Student: A phenylalanine sits among methionines on a helix of our target, a phosphate ABC transporter substrate-binding protein from Gammaproteobacteria. A 90-residue minibinder is modelled against it.

Target: MIRELKTLLLLSVMLSSFSPLAMAEGYSVIVHPSNSAEFDKGTVERIFLSKEKTFTNGQPAVPIEIQQPSTHRDYFQETIIRKTDSQVRSYWAMLMFSGKGTPPKEVASEAEVLELISKNPNTLGYIPSDMVTANVKVVLSF

Starting binder: DIEDFFDDDIDDREQDIRILKIMLHQLIEILQEVKQSKDDSEEVRELIRMLEELIRMAKRAMKSDDLEKAVTEVGDKMYELSVLLRELRQ

A model of the two together, with the target as the first chain:
Amino acid sequence: MIRELKTLLLLSVMLSSFSPLAMAEGYSVIVHPSNSAEFDKGTVERIFLSKEKTFTNGQPAVPIEIQQPSTHRDYFQETIIRKTDSQVRSYWAMLMFSGKGTPPKEVASEAEVLELISKNPNTLGYIPSDMVTANVKVVLSF
Amino acid sequence: DIEDFFDDDIDDREQDIRILKIMLHQLIEILQEVKQSKDDSEEVRELIRMLEELIRMAKRAMKSDDLEKAVTEVGDKMYELSVLLRELRQ
């Protein structure tokens, strides 16, 4: 009786010790392995909107976007950018209309994001966490 | 330098209205500049017609029951026009 209660309590503690990172975070923001910059959601948002043009280490920042339609891009826009798709499109329409900027380079697939970032030191992007390889560095999960 | 485009302290409806007002003011400004150029080419006349229609769309969008859809339609047309404007400026 007491041994079984201690075993259940230990099992409960072990279950409650599961990292929220492993359960809650299906996507990763990735950069080249050489990138030493620091990241949070706000920094990623500002870089993707061209409000920041450099990483925290002073190097140029080149965001890579996924072409629509993409449920992965929708989730990124909801959680990191925190603007509706229409709001983001309107933002870029205004920047292009005024000659003040252009949207990030778009690629057709998460595999292309991974390939491009593994080869280009100043790029950043996002992919499903289960696609991450040793050729890139994870800087944020979401 | 478009730091003021979004206001993170307002809800999505207020944000969409804000965006439409910014778009409308920009469209009117560009229309005035194009008319003042006195370029009478067919390309510029078509640009003027497109700008005038887009201004009407933006004004209607501010009264729309489906504001998100209306903002998207104005934004998509404005994006198309921005590509044409860049070609004309070259």

Tutor: That is the target's Phe97, which lies against binder helices 1 and 3, while the binder's opening loop covers target Tyr91, Met94 and Leu95. All structures and binding effects here are predictions, so experiments might disagree. Each mutant is made from the template, the best binder so far, and the contact partners we name belong to the target.

Student: In helix 3, Thr72 grazes Ser86 and Arg89, and binder Arg86 grazes Met96. Is T72D with R86K a downgrade?

Tutor: No, it is predicted to be a lateral move, so the template stays. Asp72 rests on Ser86 and forms a salt bridge with Arg89, but Lys86 has no steady partner and binder Met23 leaves Met94. Gains and losses may cancel.

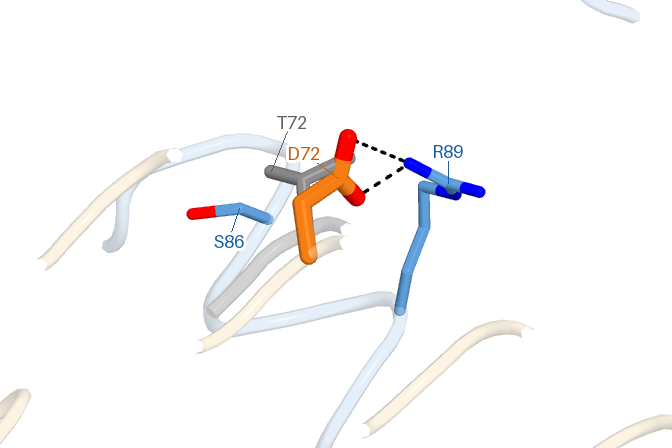
T72D beside target Ser86 and Arg89, with the old side chain gray, the new one orange and target residues blue. Each close-up shows one of several predicted models, with close polar atoms joined by dashes; the description keeps to bonds found in a majority of the models.

Student: Loop residue Phe6 touches Lys83, Gln87 and Tyr91, Ile19 in helix 1 touches Gln87, and Asp76 in helix 3 pairs with Arg89. Are F6Y, I19Y and D76Q neutral together?

Tutor: No, they are predicted to be highly detrimental. No reliable bound arrangement emerges, so contacts cannot tell us why.

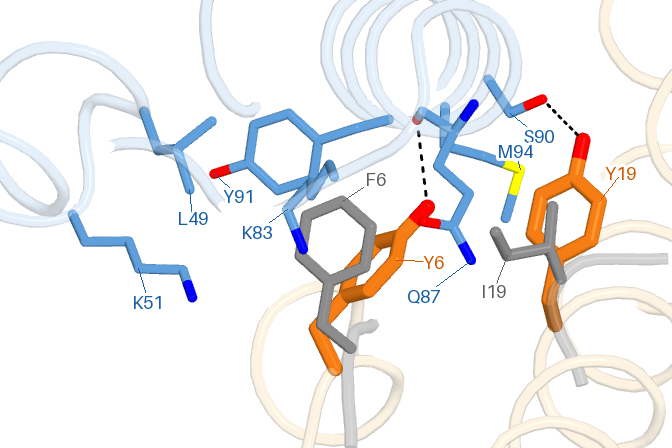
F6Y and I19Y near target Lys83, Gln87, Tyr91 and Met94.

Student: How does R86L alone, at that light contact with Met96, compare with the template?

Tutor: It closely matches the template's predicted affinity and is not kept. Leu86 also just brushes Met96, probably too lightly for its hydrophobicity to matter.

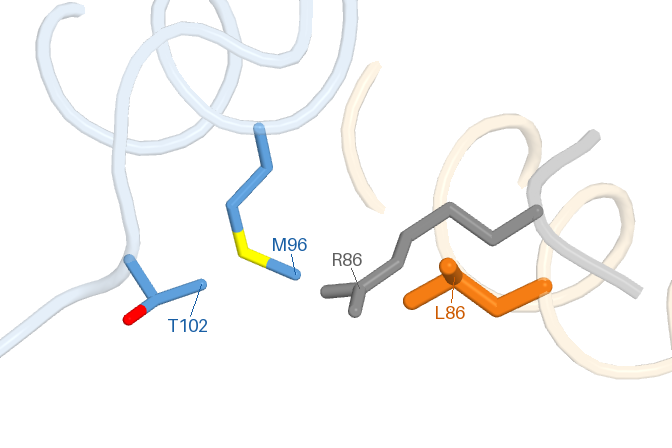
R86L near target Met96 and Thr102.

Student: Gln26 in helix 1 lies against Met94 and Phe97. Can Q26I be called beneficial, with T72Q beside Ser86 and Arg89?

Tutor: No, the pair is computed to be detrimental. Ile26 keeps both partners and Gln72 meets Ser86, while binder Ile2 loses Lys100. Glutamine's polar tip may be useful at 26, but neither mutation is isolated.

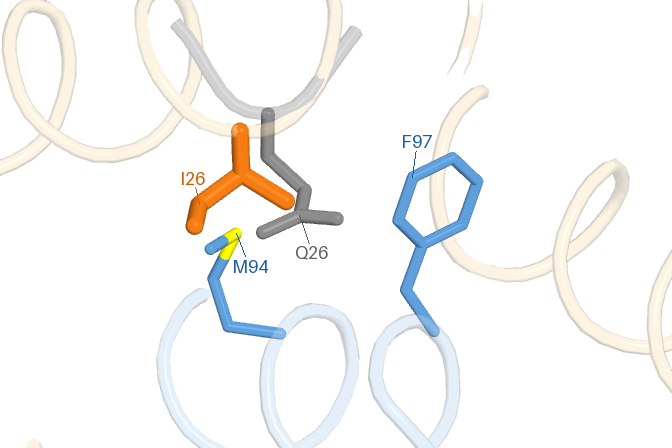
Q26I beside target Met94 and Phe97.

Student: Ile2 in the loop touches Leu95 and Lys100, and Tyr79 in helix 3 touches Met96. Should I2P with Y79F count as a downgrade?

Tutor: No, it is a predicted upgrade and becomes the template. Pro2 lies on Tyr91 and Leu95, and Phe79 on Ala93 and Met96. Proline may steady the loop, or shedding the hydroxyl may suit that nonpolar patch.

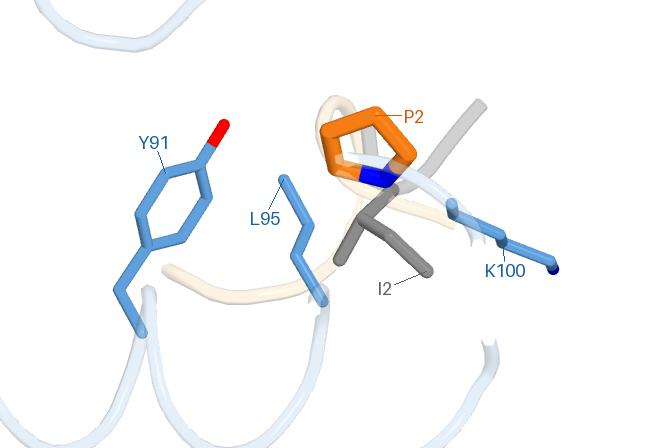
I2P near target Tyr91, Leu95 and Lys100.

Student: Gln15 in helix 1 contacts Gln87, Leu51 in helix 2 contacts Phe97, and the binder's own Arg89 skims Phe97. Is combining Q15D, L51M and R89M neutral?

Tutor: No, it is expected to hurt binding badly. The complex is too uncertain to single out a cause.

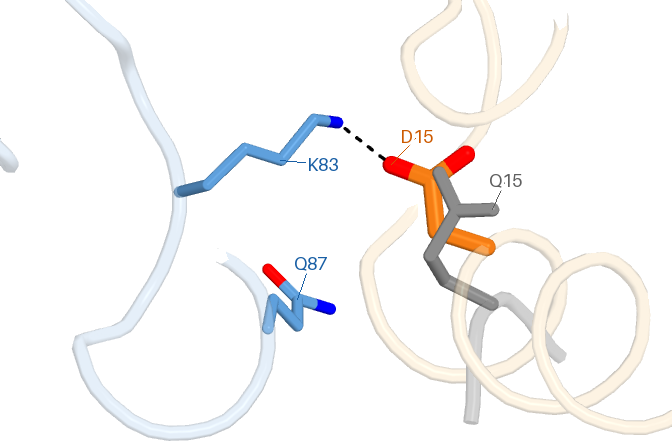
Q15D near target Lys83 and Gln87.

Student: In helix 1, Asp12 and Asp16 hydrogen-bond to Gln87, and Met23 touches Ser90. How does the D12T, D16E and M23I mutant compare?

Tutor: It falls short in predicted affinity. Glu16 hydrogen-bonds to Ser86 and rests on Gln87, but Thr12 and Ile23 make only glancing contacts, and binder Phe79 loses Ala93. The lost Gln87 bonds and looser packing could both contribute.

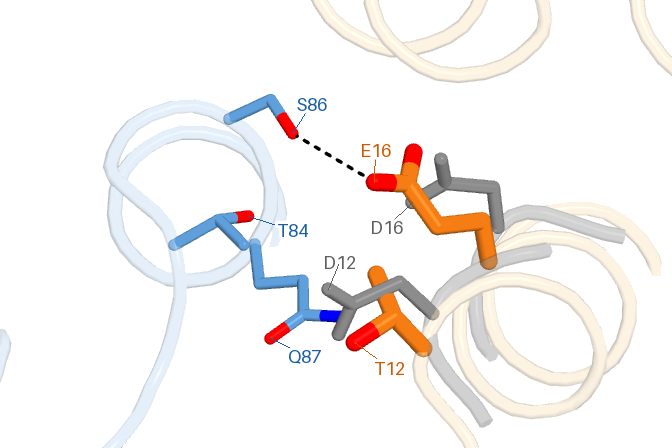
D16E and D12T near target Thr84, Ser86 and Gln87.

Student: Loop residue Glu3 brushes Lys51, and Ile22 in helix 1 sits on Met94. Is E3S with I22W beneficial?

Tutor: No, predicted binding is far worse, with no dependable placement of the binder. Tryptophan may be too bulky against Met94, though E3S could share the blame.

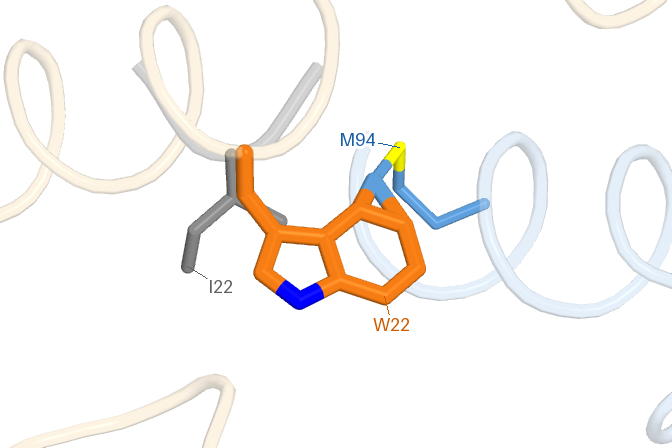
I22W beside target Met94.

Student: Leu85 in helix 3 touches Phe97. Is L85M a step down?

Tutor: No, the prediction is a step sideways, and leucine stays. Met85 also touches Phe97, suggesting that either hydrophobic chain serves.

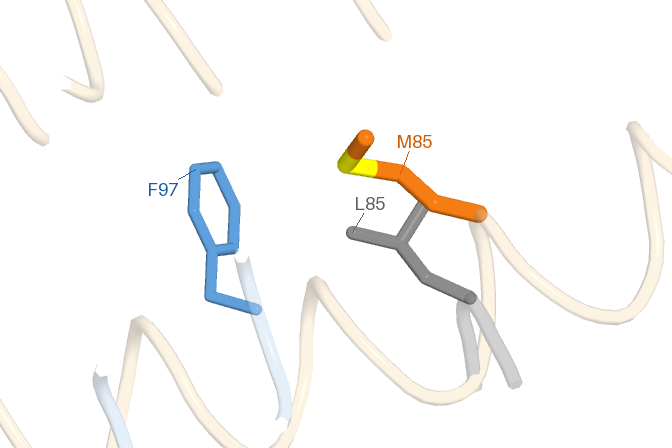
L85M beside target Phe97.

Student: Along helix 3, Phe79 covers Ala93 and Met96, and Ser82 meets Met96 and Phe97. Is F79I with S82T neutral for binding?

Tutor: No, it is computed to be beneficial, and this becomes the template. Both positions keep their partners. The beta-branched side chains may fit this surface more snugly, but the credit belongs to the pair.

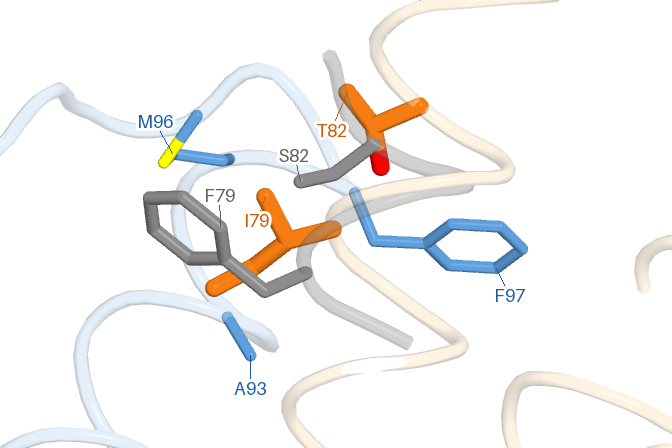
S82T and F79I beside target Ala93, Met96 and Phe97.

Student: Glu3 skims Lys51, Gln15 rests on Gln87, and Thr72 grazes Ser86 and Arg89. How do E3A, Q15L and T72D together compare with the template?

Tutor: They fall short in modelled affinity. Ala3 makes faint contacts, Leu15 touches Lys83 and Gln87, and Asp72 bonds with Ser86 and Arg89. Binder Ile19 gains packing, but Pro2 loses Tyr91 and Phe5 loses Ser90, so a disturbed binder loop may outweigh the gains.

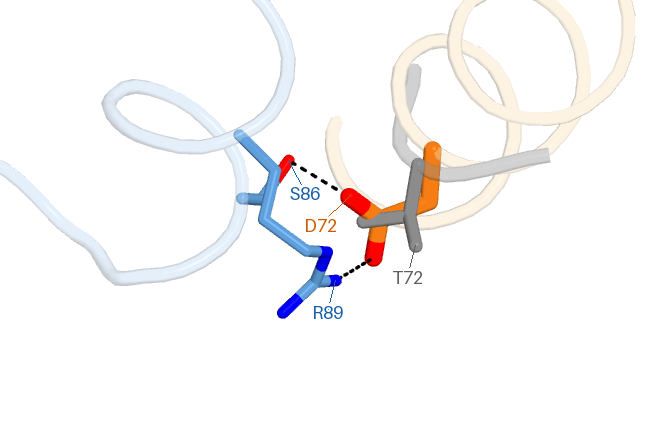
T72D beside target Ser86 and Arg89.

Student: Met78 in helix 3 touches Met94 and Phe97, and Ile79 touches Ala93 and Met96. Does M78F with I79F help engage the target?

Tutor: No, it is predicted to be strongly detrimental. Phe78 keeps its partners, but Phe79 holds only Ala93. Binder Leu27 and Leu81 lose Phe97, and Asp12 loses its Gln87 bond. Two added rings may crowd the helices around Phe97.

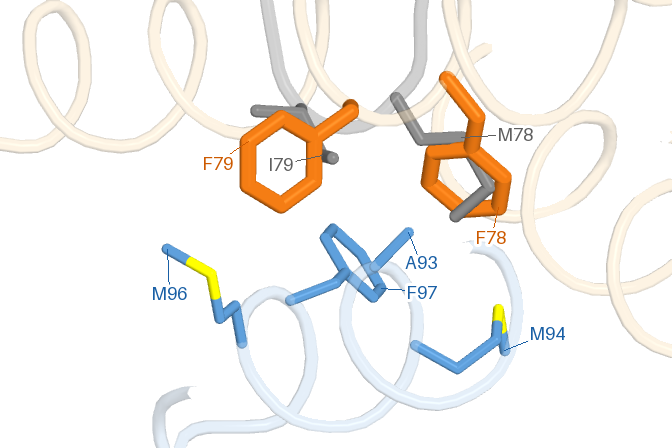
M78F and I79F near target Ala93, Met94, Met96 and Phe97.

Student: Phe5 in the loop lies on Ser90, Tyr91 and Met94. Is F5W a downgrade?

Tutor: No, it is a predicted upgrade and the new template. Trp5 spans Tyr91, Met94 and Leu95. Binder Phe6 and Ile19 gain Met94, and Gln26 hydrogen-bonds to its backbone. The larger ring seems to settle the binder around Met94, outweighing lost contacts from binder Pro2, Asp8 and Gln15.

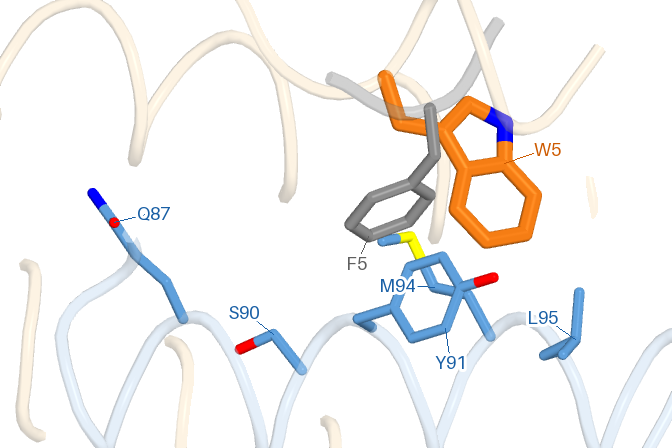
F5W near target Ser90, Tyr91, Met94 and Leu95.

Student: Asp12 now only brushes Gln87, and Val71 in helix 3 brushes Ser90. Is D12E with V71M neutral?

Tutor: No, it is expected to weaken binding. Glu12 reaches Thr84, and Met71 reaches Ser86 and Gln87, but binder Phe6 and Ile19 leave Met94, and binder Asp8 nears the like-charged Glu45. The longer chains may push the binder off its hydrophobic seat.

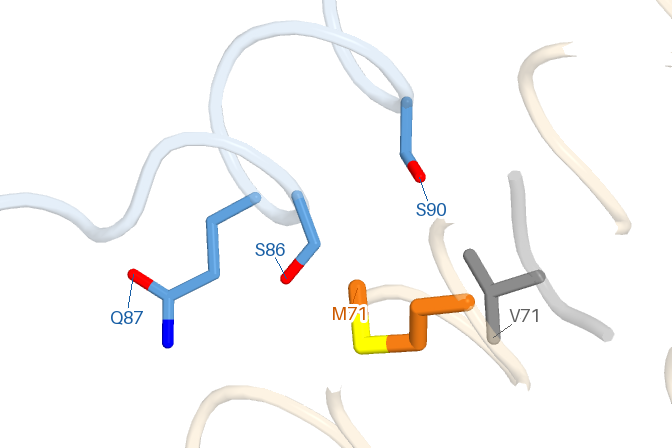
V71M near target Ser86, Gln87 and Ser90.

Student: Asp16 now has no steady partner, Thr72 skims Ser86 and Arg89, and binder Arg86 skims Met96 and Thr102. How does the D16N, T72D and R86K mutant compare?

Tutor: It outperforms the template in predicted affinity and replaces it. Asp72 hydrogen-bonds to Ser86 and takes over the Arg89 salt bridge from binder Asp76. Asn16 and Lys86 make no lasting contact. T72D with R86K is neutral on the starting binder, so D16N or the changed template may matter; the contacts don't settle which.

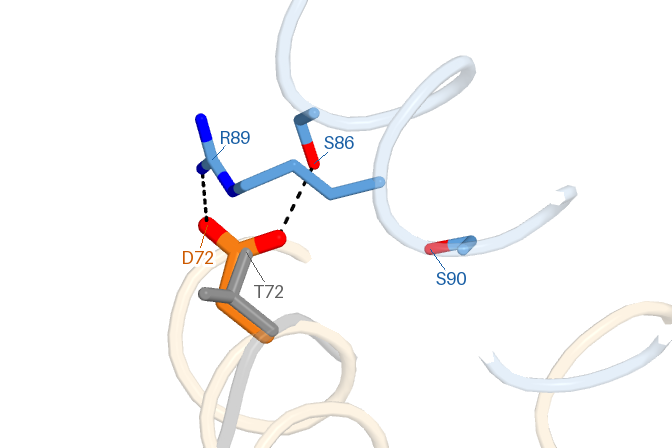
T72D near target Ser86, Arg89 and Ser90.

Student: Gln26 touches Met94 and Phe97 and bonds to the Met94 backbone. Can Q26A be regarded as beneficial?

Tutor: No, predicted binding suffers greatly. Ala26 still touches Met94 but loses the hydrogen bond and Phe97, and binder Phe6 leaves Met94. Glutamine's reach and amide probably both count, which also fits the setback with isoleucine there.

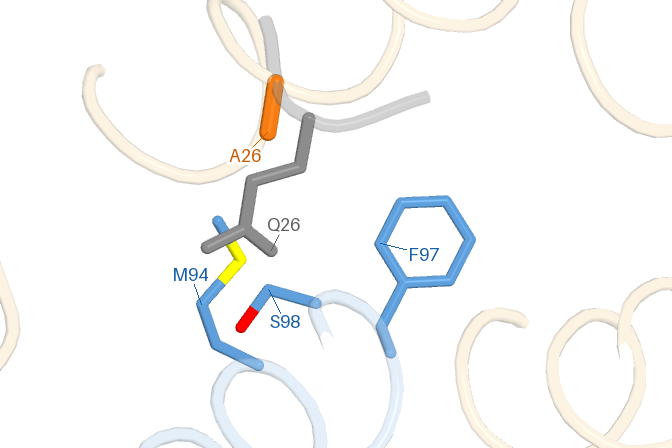
Q26A near target Met94, Phe97 and Ser98.

Student: Ile30 in helix 1 touches Phe97, while binder Glu87 in helix 3 has no stable contact. Is I30E with E87A a downgrade?

Tutor: No, it is computed to be roughly level and is not kept. Glu30 still meets Phe97, binder Thr82 regains that ring, and Ala87 stays free. Perhaps glutamate packs with its carbons while its charge faces water.

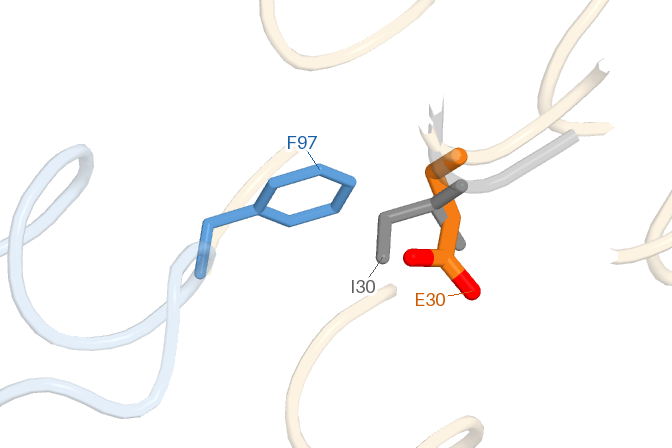
I30E beside target Phe97.

Student: Gly75 in helix 3 scarcely reaches Ala93. Is G75S neutral?

Tutor: Yes, it is predicted to be neutral, and glycine stays. Ser75 touches Arg89, binder Asp72 packs more extensively, and Asp76 recovers its salt bridge. These extra contacts may add little at a polar edge where water competes.

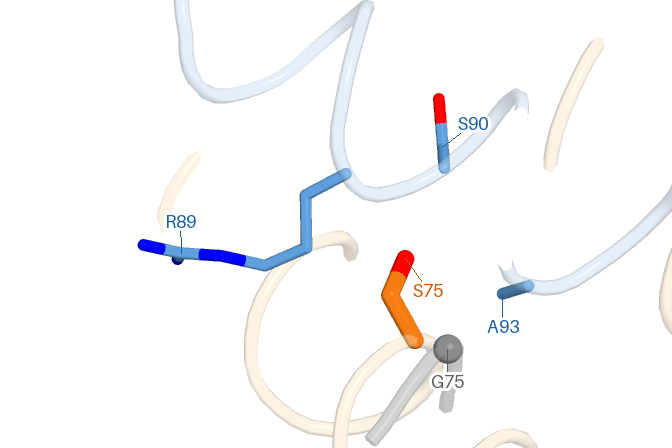
G75S near target Arg89, Ser90 and Ala93.

Student: Gln15 now grazes Gln87, Ile17 in helix 1 has no steady partner, and Ile79 sits on Ala93. How do Q15L, I17L and I79F together compare?

Tutor: They fall far short of the template's predicted affinity. Leu15 touches Lys83 and Gln87, Leu17 remains unengaged, and Phe79 trades Ala93 for Met96. Despite some gains elsewhere, binder Pro2 loses Leu95 and Phe6 loses Met94, suggesting a displaced loop. Q15L and I79F each recur in poorer mutants, but neither is tested alone.

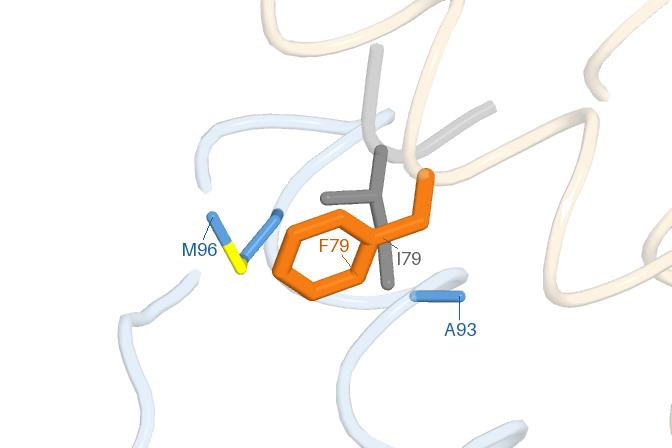
I79F beside target Ala93 and Met96.

Student: Which design is best overall?

Tutor: The template carrying I2P, F5W, D16N, T72D, Y79I, S82T and R86K. Its interface is confidently modelled, and it is predicted to bind far better than the start.

Final binder: DPEDWFDDDIDDREQNIRILKIMLHQLIEILQEVKQSKDDSEEVRELIRMLEELIRMAKRAMKSDDLEKAVDEVGDKMIELTVLLKELRQ

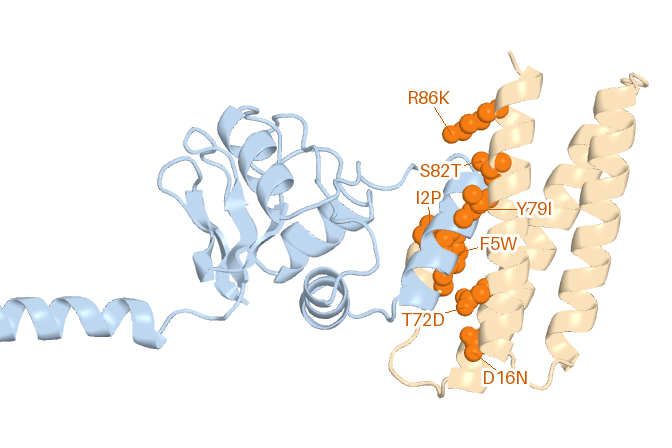
The final complex, with the target pale blue, the binder pale orange and side chains that differ from the start as orange spheres.

Student: What does this target want from a binder?

Tutor: The predictions favor a close hydrophobic fit. Binder Leu27, Met78, Leu81 and Leu85 surround target Phe97, with methionine tolerated at 85 and apparently glutamate at nearby 30. Pro2, Trp5 and Phe6 cover the target's Tyr91, Met94 and Leu95, while the aliphatic Ile19, Ile22 and Met23 close around Met94. The clearest single preferences are tryptophan at 5 and glutamine at 26, whose amide reaches the target backbone.

With support only from combined mutations, they also favor beta-branched Ile79 and Thr82 against target Ala93 and Met96, and an aspartate at 72 facing target Ser86 and Arg89. They disfavor shortening Gln26, mutants that put bulky rings at 19, 22 or 78 or restore one at 79, and new edge contacts that come at the cost of the loop's hold on the target helix.